# Reading the interface between an antibody Fv and a VOC family protein

The starting design is an antibody Fv modelled against the strands and loops of a VOC family protein from Actinomycetota. All structures and outcomes here are computed predictions, so real binding may differ.

Target: MHFEIPAQDTTRAQKFYKDMFGWEFQPFEGPTEYNMARISESAGAAVFPSEPGAIRVVFDVDDINAGAAKLRDAGGEADDPQPVPSMGWFVTGKDTEGNSIGLWQNDSSAPGPS

Starting design: VH: QVQLQESGPGLVKPSETLSLTCTVSGFSVSFRFLHWVRQAPGKGLEWLGVIYQHIPGSYNTPFTSRLTISVDTSKNQFSLKLSSVTAADTAVYYCARNENIPIDHWGQGTLVTVSS VL: EIVLTQSPDFQSVTPKEKVTITCRASQSVDDYLHWYQQKPDQSPKLLIKHASTLESGIPSRFSGSGSGTDFTLTINSLEAEDAATYYCQQSYSSRWTFGQGTKLEIK

Backbone model:
């Protein structure tokens, strides 16, 4: 399980979570700033620059296509799976209340963008 | 208890792809920062890159076009592929991890020689 | 890129002496500076994290200090098994870097 935390000031947000819970964020190189912390044996958190908004929860799934289909069958919304090269597949979706959620499948054979 | 072990060919021909696997035990590759670091004979440590979950890997600048780090959670492994190798890529390759900053466990290292 | 410069590159030392190794960063890394020990033909081992925090299981004769750009690793009362190469490493940026290393040998 992974939490994506929007922040207007990512330095201030990282300090808040470090002071509160001891989370240590490690920056990753990418098109946008993304700072990652391991928060438990089964959960991580990210702080990224964004307008104020809700924290997004990202759920790990064994099969991204089955996960997306199940999300739609349960009354949610799911975009088509998108590959992240050599890492896995991501689905952006919404629950029945309109909250943004994500699905992730680890897959080291995931293709590059076409 | 926590262990990392590198495996792969010790000899690679120039222009080919160097491919290594790190097998871990005592922890899951999930929710861990997984690194590759190398050391040319008689030289210092060189950080190659890191991967974490569904985040695209961060790679050291000289390697951004040649290096891929990937994770296989079902096998509890992560891997390195370095394309278009030359003699300058001859080194001991270490896999490593951190769950908090910084790297807290290293593999034993494996020597890879790039030679005709 | 953040360059870490260690001093000295090499030092021959006598047991029971105090040894000081320095690491200078090309820009501030706050306290995101760590120290590793590497004995011959072995993998590196974490000694000090966040400039001054001793890693569990590391002897108390090792200590670290500094913040920003200037950092120091100190070995009080050197022992023969401390003959190794020592590296500083920064985790402040998304691209981690190591210092060039400081080799300690026993006289």
């Amino acid at each position: 399980m992974h939490f994506e935390i929007p922040a207007q000031d990512t330095t201030r947000a990282q300090k808040f979570y470090k002071d509160m819970f001891g989370w240590e964020f490690q920056p990753f190189e990418g098109p946008t700033e993304y700072n990652m912390a391991r928060i438990s044996e089964s959960a991580g958190a990210a702080v990224f620059p964004s307008e104020p908004g809700a924290i997004r929860v990202v759920f790990d799934v064994d099969d991204i296509n089955a996960g997306a289909a199940k999300l739609r069958d349960a009354g949610g919304e799911a975009d088509d799976p998108q590959p992240v090269p050599s890492m896995g597949w991501f689905v952006t979706g919404k629950d029945t209340e309109g909250n943004s959620i994500g699905l992730w499948q680890n897959d080291s054979s995931a293709p590059g963008p076409s | 208890q926590v262990q990392l072990q590198e495996s792969g060919p010790g000899l690679v021909k120039p222009s080919e792809t160097l491919s290594l696997t790190c097998t871990v035990s005592g922890f899951s590759v999930s929710f861990r920062f997984l690194h590759w670091v190398r050391q040319a004979p008689g030289k210092g440590l060189e950080w190659l890159g890191v991967i974490y979950q569904h985040i695209p890997g961060s790679y050291n600048t000289p390697f951004t076009s040649r290096l891929t780090i990937s994770v296989d959670t079902s096998k509890n492994q992560f891997s390195l592929k370095l394309s278009s190798v030359t003699a300058a890529d001859t080194a001991v390759y270490y896999c490593a991890r951190n769950e908090n900053i910084p790297i807290d466990h290293w593999g034993q290292g494996t020597l890879v020689t790039v030679s005709s | 890129e953040i360059v870490l410069t260690q001093s000295p590159d090499f030092q021959s030392v006598t047991p029971k002496e105090k040894v000081t190794i320095t690491c200078r960063a090309s820009q501030s890394v706050d306290d995101y500076l760590h120290w590793y020990q590497q004995k011959p033909d072995q993998s590196p081992k974490l000694l000090i994290k966040h400039a001054s925090t001793l890693e569990s299981g590391i002897p108390s004769r090792f200590s670290g200090s500094g913040s920003g750009t200037d950092f120091t690793l100190t070995i009080n009362s050197l022992e023969a098994e401390d003959a190794a190469t020592y590296y500083c490493q920064q985790s402040y940026s998304s691209r981690w870097t190591f210092g060039q290393g400081t080799k300690l040998e026993i006289k």

Binder residues carry H: or L: for the heavy or light chain, and target residues have no prefix. Numbering is sequential along each chain.

The heavy chain supplies most of the interface. H:Phe33, H:Tyr52 and H:Ile55 gather around the target's Phe28 and Met36, while H:Arg32 forms a salt bridge with Glu41. From the light chain, CDR-L3 lies along Gln26 to Glu29.

## 1. H:Ile51Phe and H:Tyr52Leu

Problem: What happens when H:Ile51Phe and H:Tyr52Leu shift an aromatic ring one place along CDR-H2?

Solution: The variant ranks worse than the starting design. H:Ile51 originally rests on Met87, and H:Tyr52 on Phe28 and Met36. The mutated binder cannot be placed reliably, so crowding at H:51 and lost ring packing at H:52 are only possible explanations.

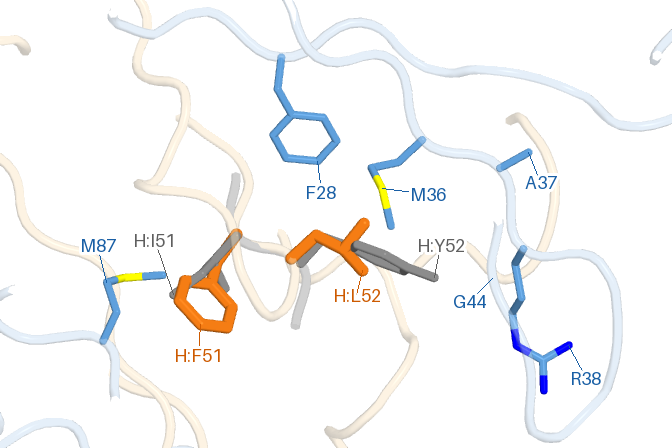
H:Ile51Phe and H:Tyr52Leu near Phe28, Met36 and Met87, with old side chains gray, new ones orange and target residues blue. Each close-up shows one of several predicted models, with close polar atoms joined by dashes; the text follows the consensus of the predictions, so the two can differ.

## 2. L:Tyr92Met

Problem: How does L:Tyr92Met, a flexible chain in place of a ring in CDR-L3, fare?

Solution: It ranks about the same, and the starting design stays. Both side chains merely graze Pro27, so there is probably little to gain or lose.

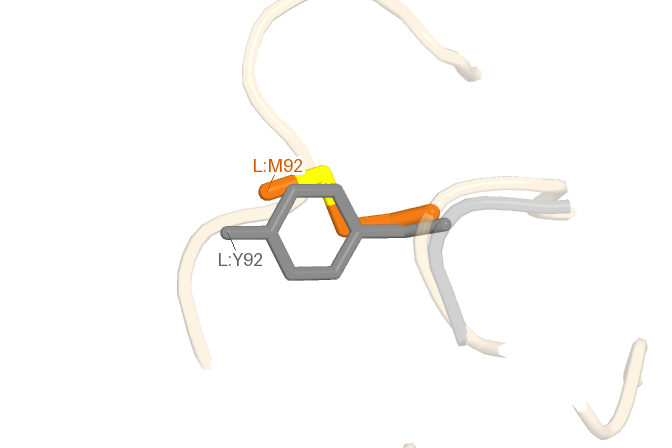
L:Tyr92Met, with no target residue near enough to draw.

## 3. H:Phe31Asp and H:Ile55Tyr

Problem: What follows from H:Phe31Asp in CDR-H1 together with H:Ile55Tyr in CDR-H2?

Solution: The pair ranks worse and leaves the binder's position uncertain. In the starting design, H:Phe31 lies against Met1, Ser42, Ala43 and Gly44, while H:Ile55 meets Phe28, Tyr34 and Met36. A short, charged aspartate would cover less surface than phenylalanine, though this variant alone cannot separate the two mutations.

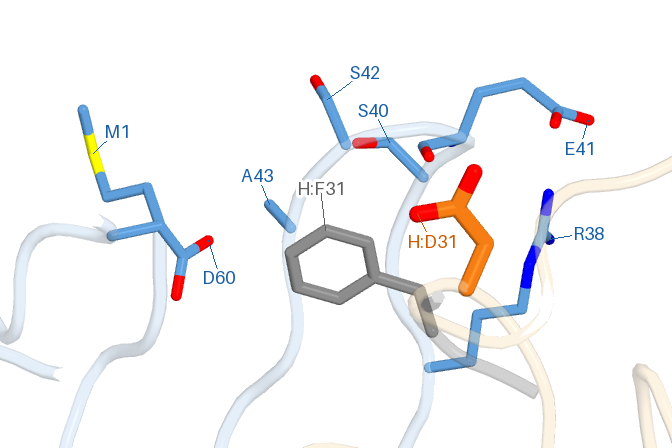
H:Phe31Asp near Met1, Ser42, Ala43 and Asp60, with the variant laid onto the earlier design's pose.

## 4. L:Ser91Met and L:Ser94Arg

Problem: How does CDR-L3 respond to the longer side chains of L:Ser91Met and L:Ser94Arg?

Solution: This variant ranks worse, with no dependable binding geometry. L:Ser91 only brushes Pro27, but L:Ser94 fits against Pro27, Phe28 and Glu29 and hydrogen bonds to that glutamate. Arginine's charge suits Glu29 in principle, yet the bulk of either replacement may disturb the fit.

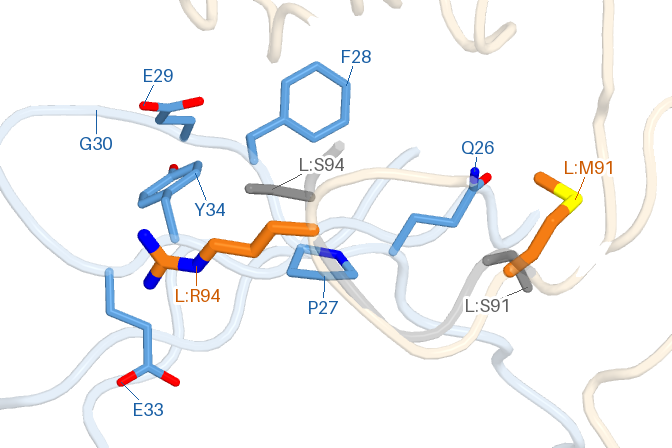
L:Ser91Met and L:Ser94Arg beside Gln26, Pro27, Phe28 and Glu29.

## 5. H:Ile55Tyr

Problem: What does H:Ile55Tyr do on its own?

Solution: The ranking is essentially unchanged, and the mutation is not kept. Tyrosine retains the packing on Tyr34 and Met36, trades Phe28 for His2, and hydrogen bonds to His2 and Tyr34. Nearby, H:Tyr52 gains a hydrogen bond to the Ala37 backbone while H:His54 loses its contact with His2. These changes seem to cancel, which points to H:Phe31Asp as the likely liability in variant 3.

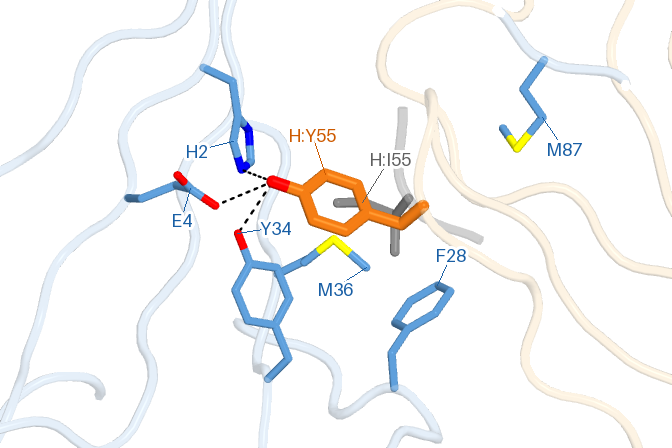
H:Ile55Tyr among His2, Phe28, Tyr34 and Met36.

## 6. L:Tyr32Arg and L:Tyr92Gly

Problem: What is the effect of replacing two light-chain rings through L:Tyr32Arg and L:Tyr92Gly?

Solution: The variant ranks roughly level with the starting design, which remains the best design so far. L:Tyr32 skims Lys18 and L:Tyr92 skims Pro27, and neither replacement holds a lasting contact. Both rings appear peripheral to the interface.

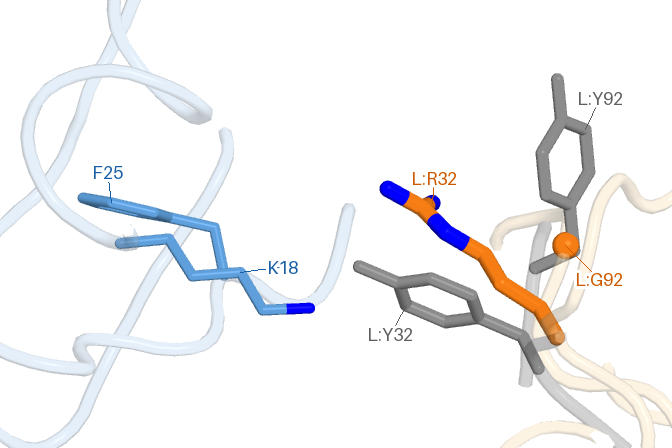
L:Tyr32Arg and L:Tyr92Gly, shown with Lys18 and Phe25.

## 7. H:Asn98Asp and H:Ile101Asp

Problem: Where does the design land when H:Asn98Asp and H:Ile101Asp add negative charge to CDR-H3?

Solution: It ranks worse. H:Asn98 originally hydrogen bonds to Gln26, while H:Ile101 leans on Gln26 and bonds to Glu24 through its backbone. The new arrangement is unresolved, but acids near Glu24 could be repelled, and isoleucine's nonpolar surface is gone.

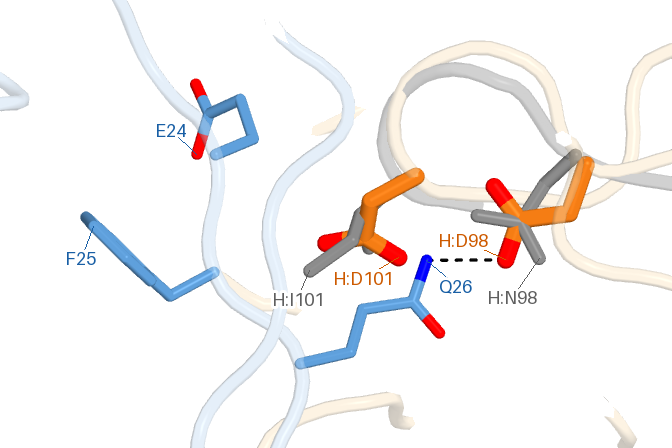
H:Asn98Asp and H:Ile101Asp beside Glu24, Phe25 and Gln26.

## 8. H:Phe31Tyr

Problem: What comes of adding a hydroxyl to a CDR-H1 ring with H:Phe31Tyr?

Solution: The variant ranks better and becomes the best design so far. Tyrosine preserves the packing on Met1, Ser42, Ala43 and Gly44, along with the backbone hydrogen bond to Arg38. It adds hydrogen bonds to Asp60 and the Met1 backbone, and H:Glu99 gains a salt bridge with Arg38. The site apparently suits a ring with a polar tip, whereas aspartate offers polarity without the ring.

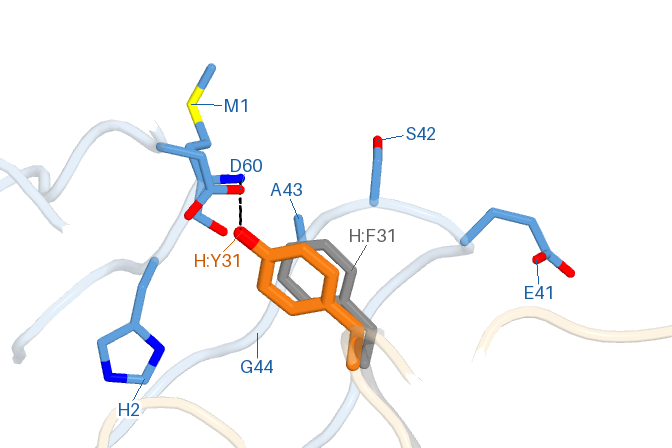
H:Phe31Tyr among Met1, Ser42, Ala43, Gly44 and Asp60.

## 9. H:Phe33Val and L:Ser94Leu

Problem: With H:Tyr31 in place, how do H:Phe33Val and L:Ser94Leu perform?

Solution: Together they rank far worse, and no trustworthy complex emerges. H:Phe33 spans Gln26, Phe28, Met36 and Ala37, a reach that valine probably cannot match. Leucine at L:94 lacks serine's hydroxyl for bonding to Glu29. Either change could be responsible.

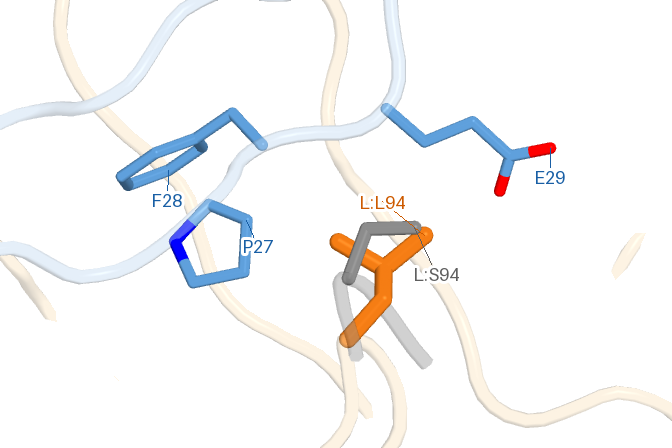
L:Ser94Leu next to Pro27, Phe28 and Glu29.

## 10. H:Tyr52Leu and H:Ile101Asp

Problem: What results from combining H:Tyr52Leu with H:Ile101Asp?

Solution: The combination ranks far worse than the best design so far. It removes the ring lying on Phe28 and Met36 and the nonpolar side chain lying on Gln26, and the new contacts are too uncertain to read. Lost packing is a plausible cause, although neither mutation is tested alone.

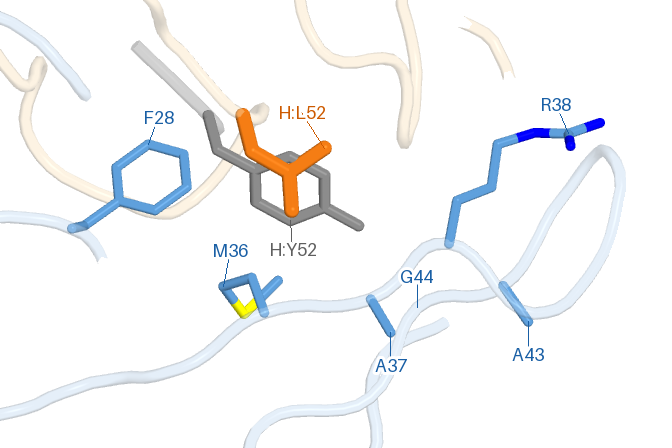
H:Tyr52Leu near Phe28, Met36, Ala37 and Arg38.

## 11. H:Gln53Arg and L:Trp96Ser

Problem: How does the ranking respond to H:Gln53Arg in CDR-H2 and L:Trp96Ser in CDR-L3?

Solution: This design ranks far worse and has no clear placement on the target. H:Gln53 makes only glancing contact with Asp60, Met87, Trp104 and Asn106, while L:Trp96 rests against Gln26. Losing the large tryptophan may leave a gap, or arginine may fit poorly despite the nearby Asp60.

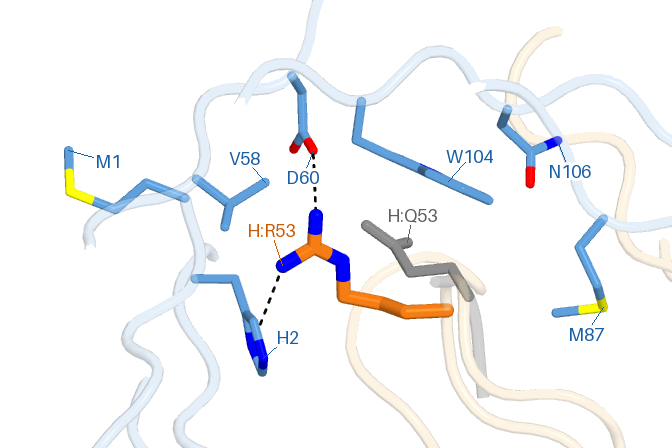
H:Gln53Arg near His2, Asp60, Met87 and Trp104.

## 12. H:Gln53Glu and H:His54Leu

Problem: What happens when H:Gln53Glu and H:His54Leu put an acid and a nonpolar residue side by side?

Solution: The variant ranks far better, and both mutations are carried forward. H:Glu53 settles against His2, and H:Leu54 keeps histidine's contacts with His2 and Trp104 while also reaching Phe90. H:Tyr31 and H:Tyr52 now touch His2 too, the latter with a hydrogen bond. A closer fit around His2 seems to outweigh placing glutamate near the like-charged Asp60, but the credit belongs to the pair.

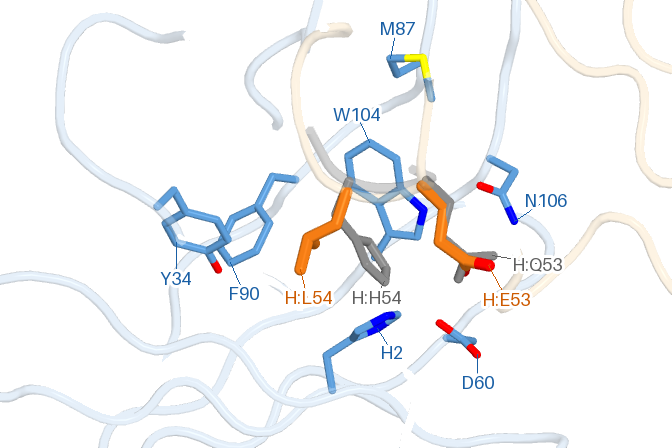
H:Gln53Glu and H:His54Leu among His2, Asp60, Phe90 and Trp104.

## 13. H:Leu54His and H:Pro56Leu

Problem: What if H:Leu54His restores the histidine while H:Pro56Leu places a leucine further along the loop?

Solution: The result ranks far worse. H:His54 meets Asn106 instead of His2, Phe90 and Trp104. Where proline touches Val84, H:Leu56 lies on Phe28, Tyr34 and Met36. Meanwhile H:Ile55 leaves Phe28 and Tyr34 for Trp104, and H:Ile51 loses Met87. This exchange of partners suggests that CDR-H2 sits differently, perhaps because it lacks both the leucine's packing at H:54 and proline's rigidity.

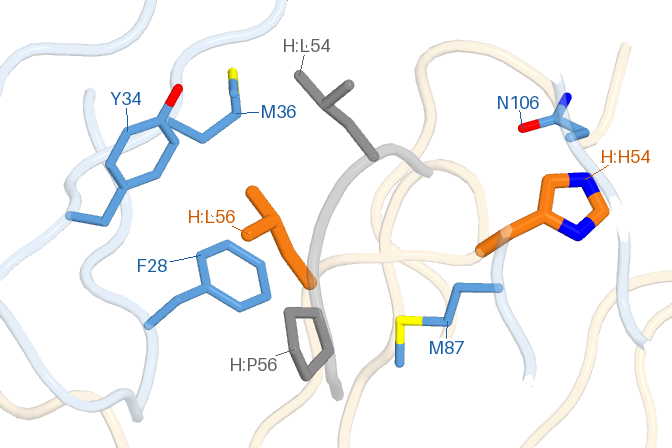
H:Leu54His and H:Pro56Leu near Phe28, Tyr34, Met36 and Asn106, with the old binder laid onto the new pose.

## 14. H:Glu53His

Problem: How does H:Glu53His, which removes the negative charge near Asp60, compare?

Solution: It ranks worse, so glutamate stays. Histidine gives up the packing on His2 and only grazes its neighbours, much as glutamine does. H:Tyr31 also loses contact with His2, Glu41 and the Ser42 backbone. New contacts, including hydrogen bonding from H:Thr73 to Asn106, evidently do not compensate. Fit appears to matter more here than charge repulsion.

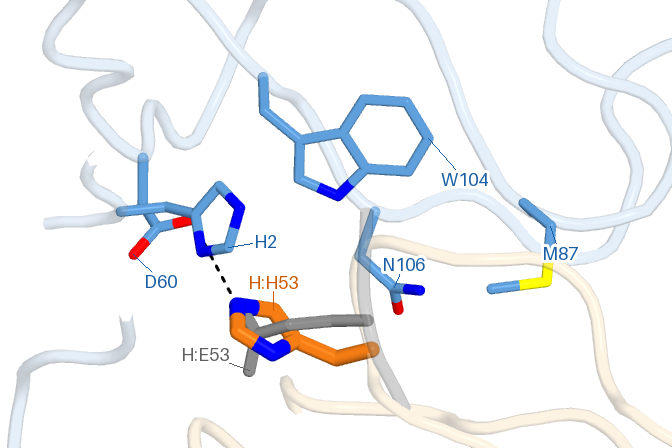
H:Glu53His near His2, Asp60, Trp104 and Asn106.

## 15. H:Ser30Arg and H:Asn100Lys

Problem: What do the positive charges of H:Ser30Arg in CDR-H1 and H:Asn100Lys in CDR-H3 do?

Solution: With both, the variant ranks better and becomes the best design so far. H:Ser30 scarcely reaches Asn106, whereas H:Arg30 forms a salt bridge with Asp60. H:Asn100 only brushes Glu24 and Arg38, whereas H:Lys100 lies against Glu24 and hydrogen bonds to the Gly22 backbone. H:Glu53 also gains contact with Trp104. Long, basic side chains plausibly suit these acidic spots, though each one's share is unknown.

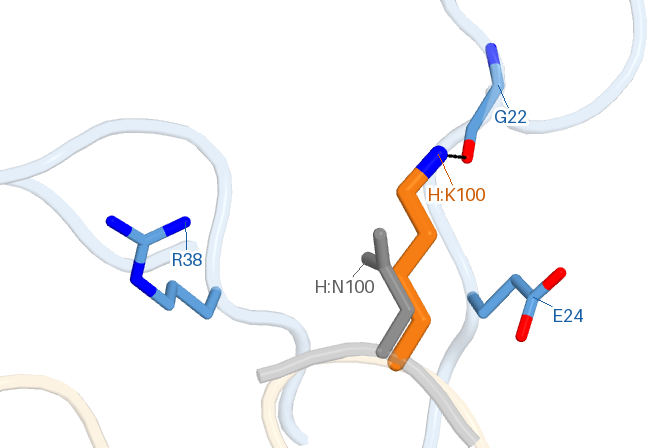
H:Asn100Lys with Gly22, Glu24 and Arg38.

## 16. H:Glu53Phe and H:Leu54His

Problem: How do two adjacent rings, from H:Glu53Phe and H:Leu54His, fare in CDR-H2?

Solution: They rank far worse. H:Phe53 keeps Trp104 but loses His2, while H:His54 touches both, as leucine does. H:Tyr31 comes away from His2 and Glu41, though it gains Met1, and H:Tyr52 loses its hydrogen bond to His2. The network around His2 again seems to loosen.

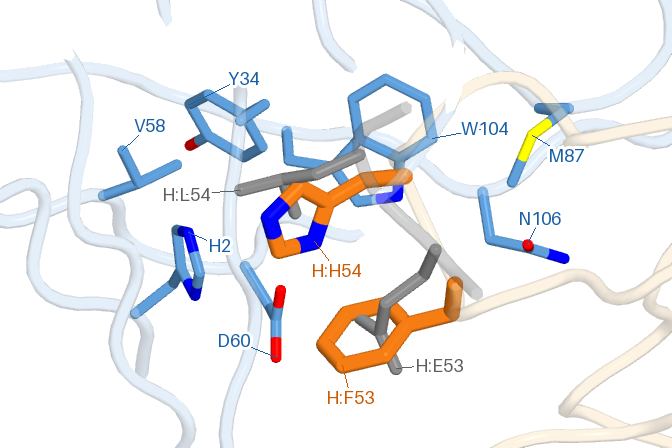
H:Glu53Phe and H:Leu54His near His2, Asp60 and Trp104.

## 17. H:Arg30Tyr and L:Ser94Tyr

Problem: What follows when H:Arg30Tyr and L:Ser94Tyr add a tyrosine to each chain?

Solution: The variant ranks far worse and is set aside. H:Tyr30 touches Asp60 and Asn106 but replaces the salt bridge to Asp60 with a hydrogen bond. H:Tyr52 loses both its packing and its hydrogen bond to His2, and these losses may contribute. L:Tyr94 keeps serine's contacts with Pro27, Phe28 and Glu29, so the contacts reveal no cost there.

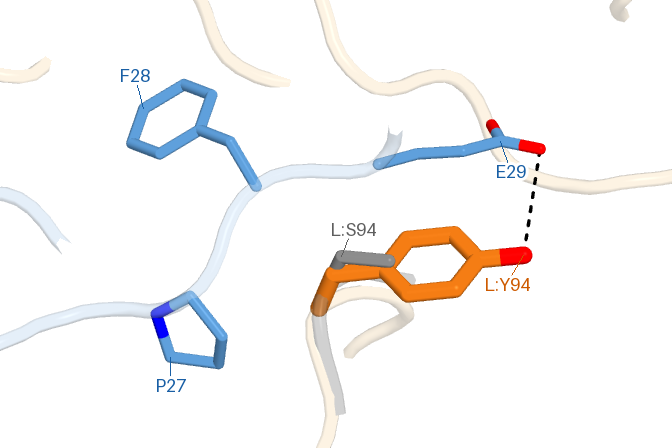
L:Ser94Tyr beside Pro27, Phe28 and Glu29.

## The best design and what this target favors

Variant 15 is the best overall and ranks far better than the start, with a confidently predicted interface. It carries H:Ser30Arg, H:Phe31Tyr, H:Gln53Glu, H:His54Leu and H:Asn100Lys, and its light chain is unchanged.

Final design: VH: QVQLQESGPGLVKPSETLSLTCTVSGFSVRYRFLHWVRQAPGKGLEWLGVIYELIPGSYNTPFTSRLTISVDTSKNQFSLKLSSVTAADTAVYYCARNEKIPIDHWGQGTLVTVSS VL: EIVLTQSPDFQSVTPKEKVTITCRASQSVDDYLHWYQQKPDQSPKLLIKHASTLESGIPSRFSGSGSGTDFTLTINSLEAEDAATYYCQQSYSSRWTFGQGTKLEIK

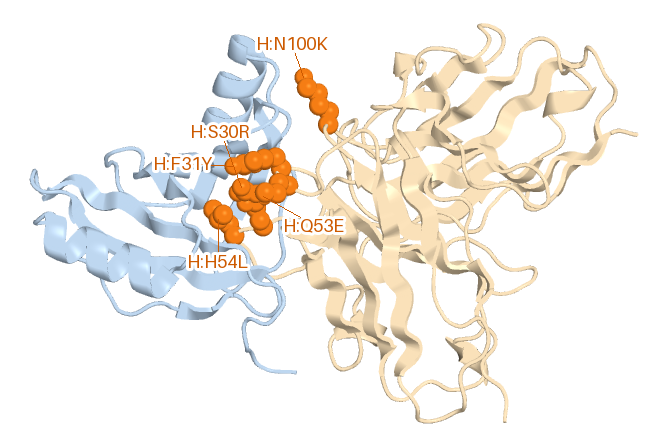
The whole final complex, with the target pale blue, the binder pale orange and side chains that differ from the start as orange spheres.

The predictions favor a nonpolar centre over Phe28 and Met36, built from rings at H:33 and H:52 and isoleucine at H:55, where tyrosine is also tolerated. Beside it, they favor enclosing His2 with H:Tyr31, H:Tyr52, H:Glu53 and H:Leu54, the last two also resting on Trp104. Single mutations give the clearest evidence: tyrosine over phenylalanine at H:31, and glutamate over histidine at H:53.

Around this centre, the preferred design reaches Asp60 and Glu24 with long, basic side chains at H:30 and H:100. It keeps H:Asn98, H:Ile101 and L:Trp96 around Gln26, a small hydrogen-bonding serine at L:94 beside Glu29, and proline at H:56. L:32 and L:92 seem to matter little.

The predictions discourage shrinking the interface rings, placing aspartate at H:31, H:98 or H:101, enlarging L:94 and loosening the contacts around His2. Most of these cautions come from paired mutations, so they apply more firmly to the combinations than to any single residue.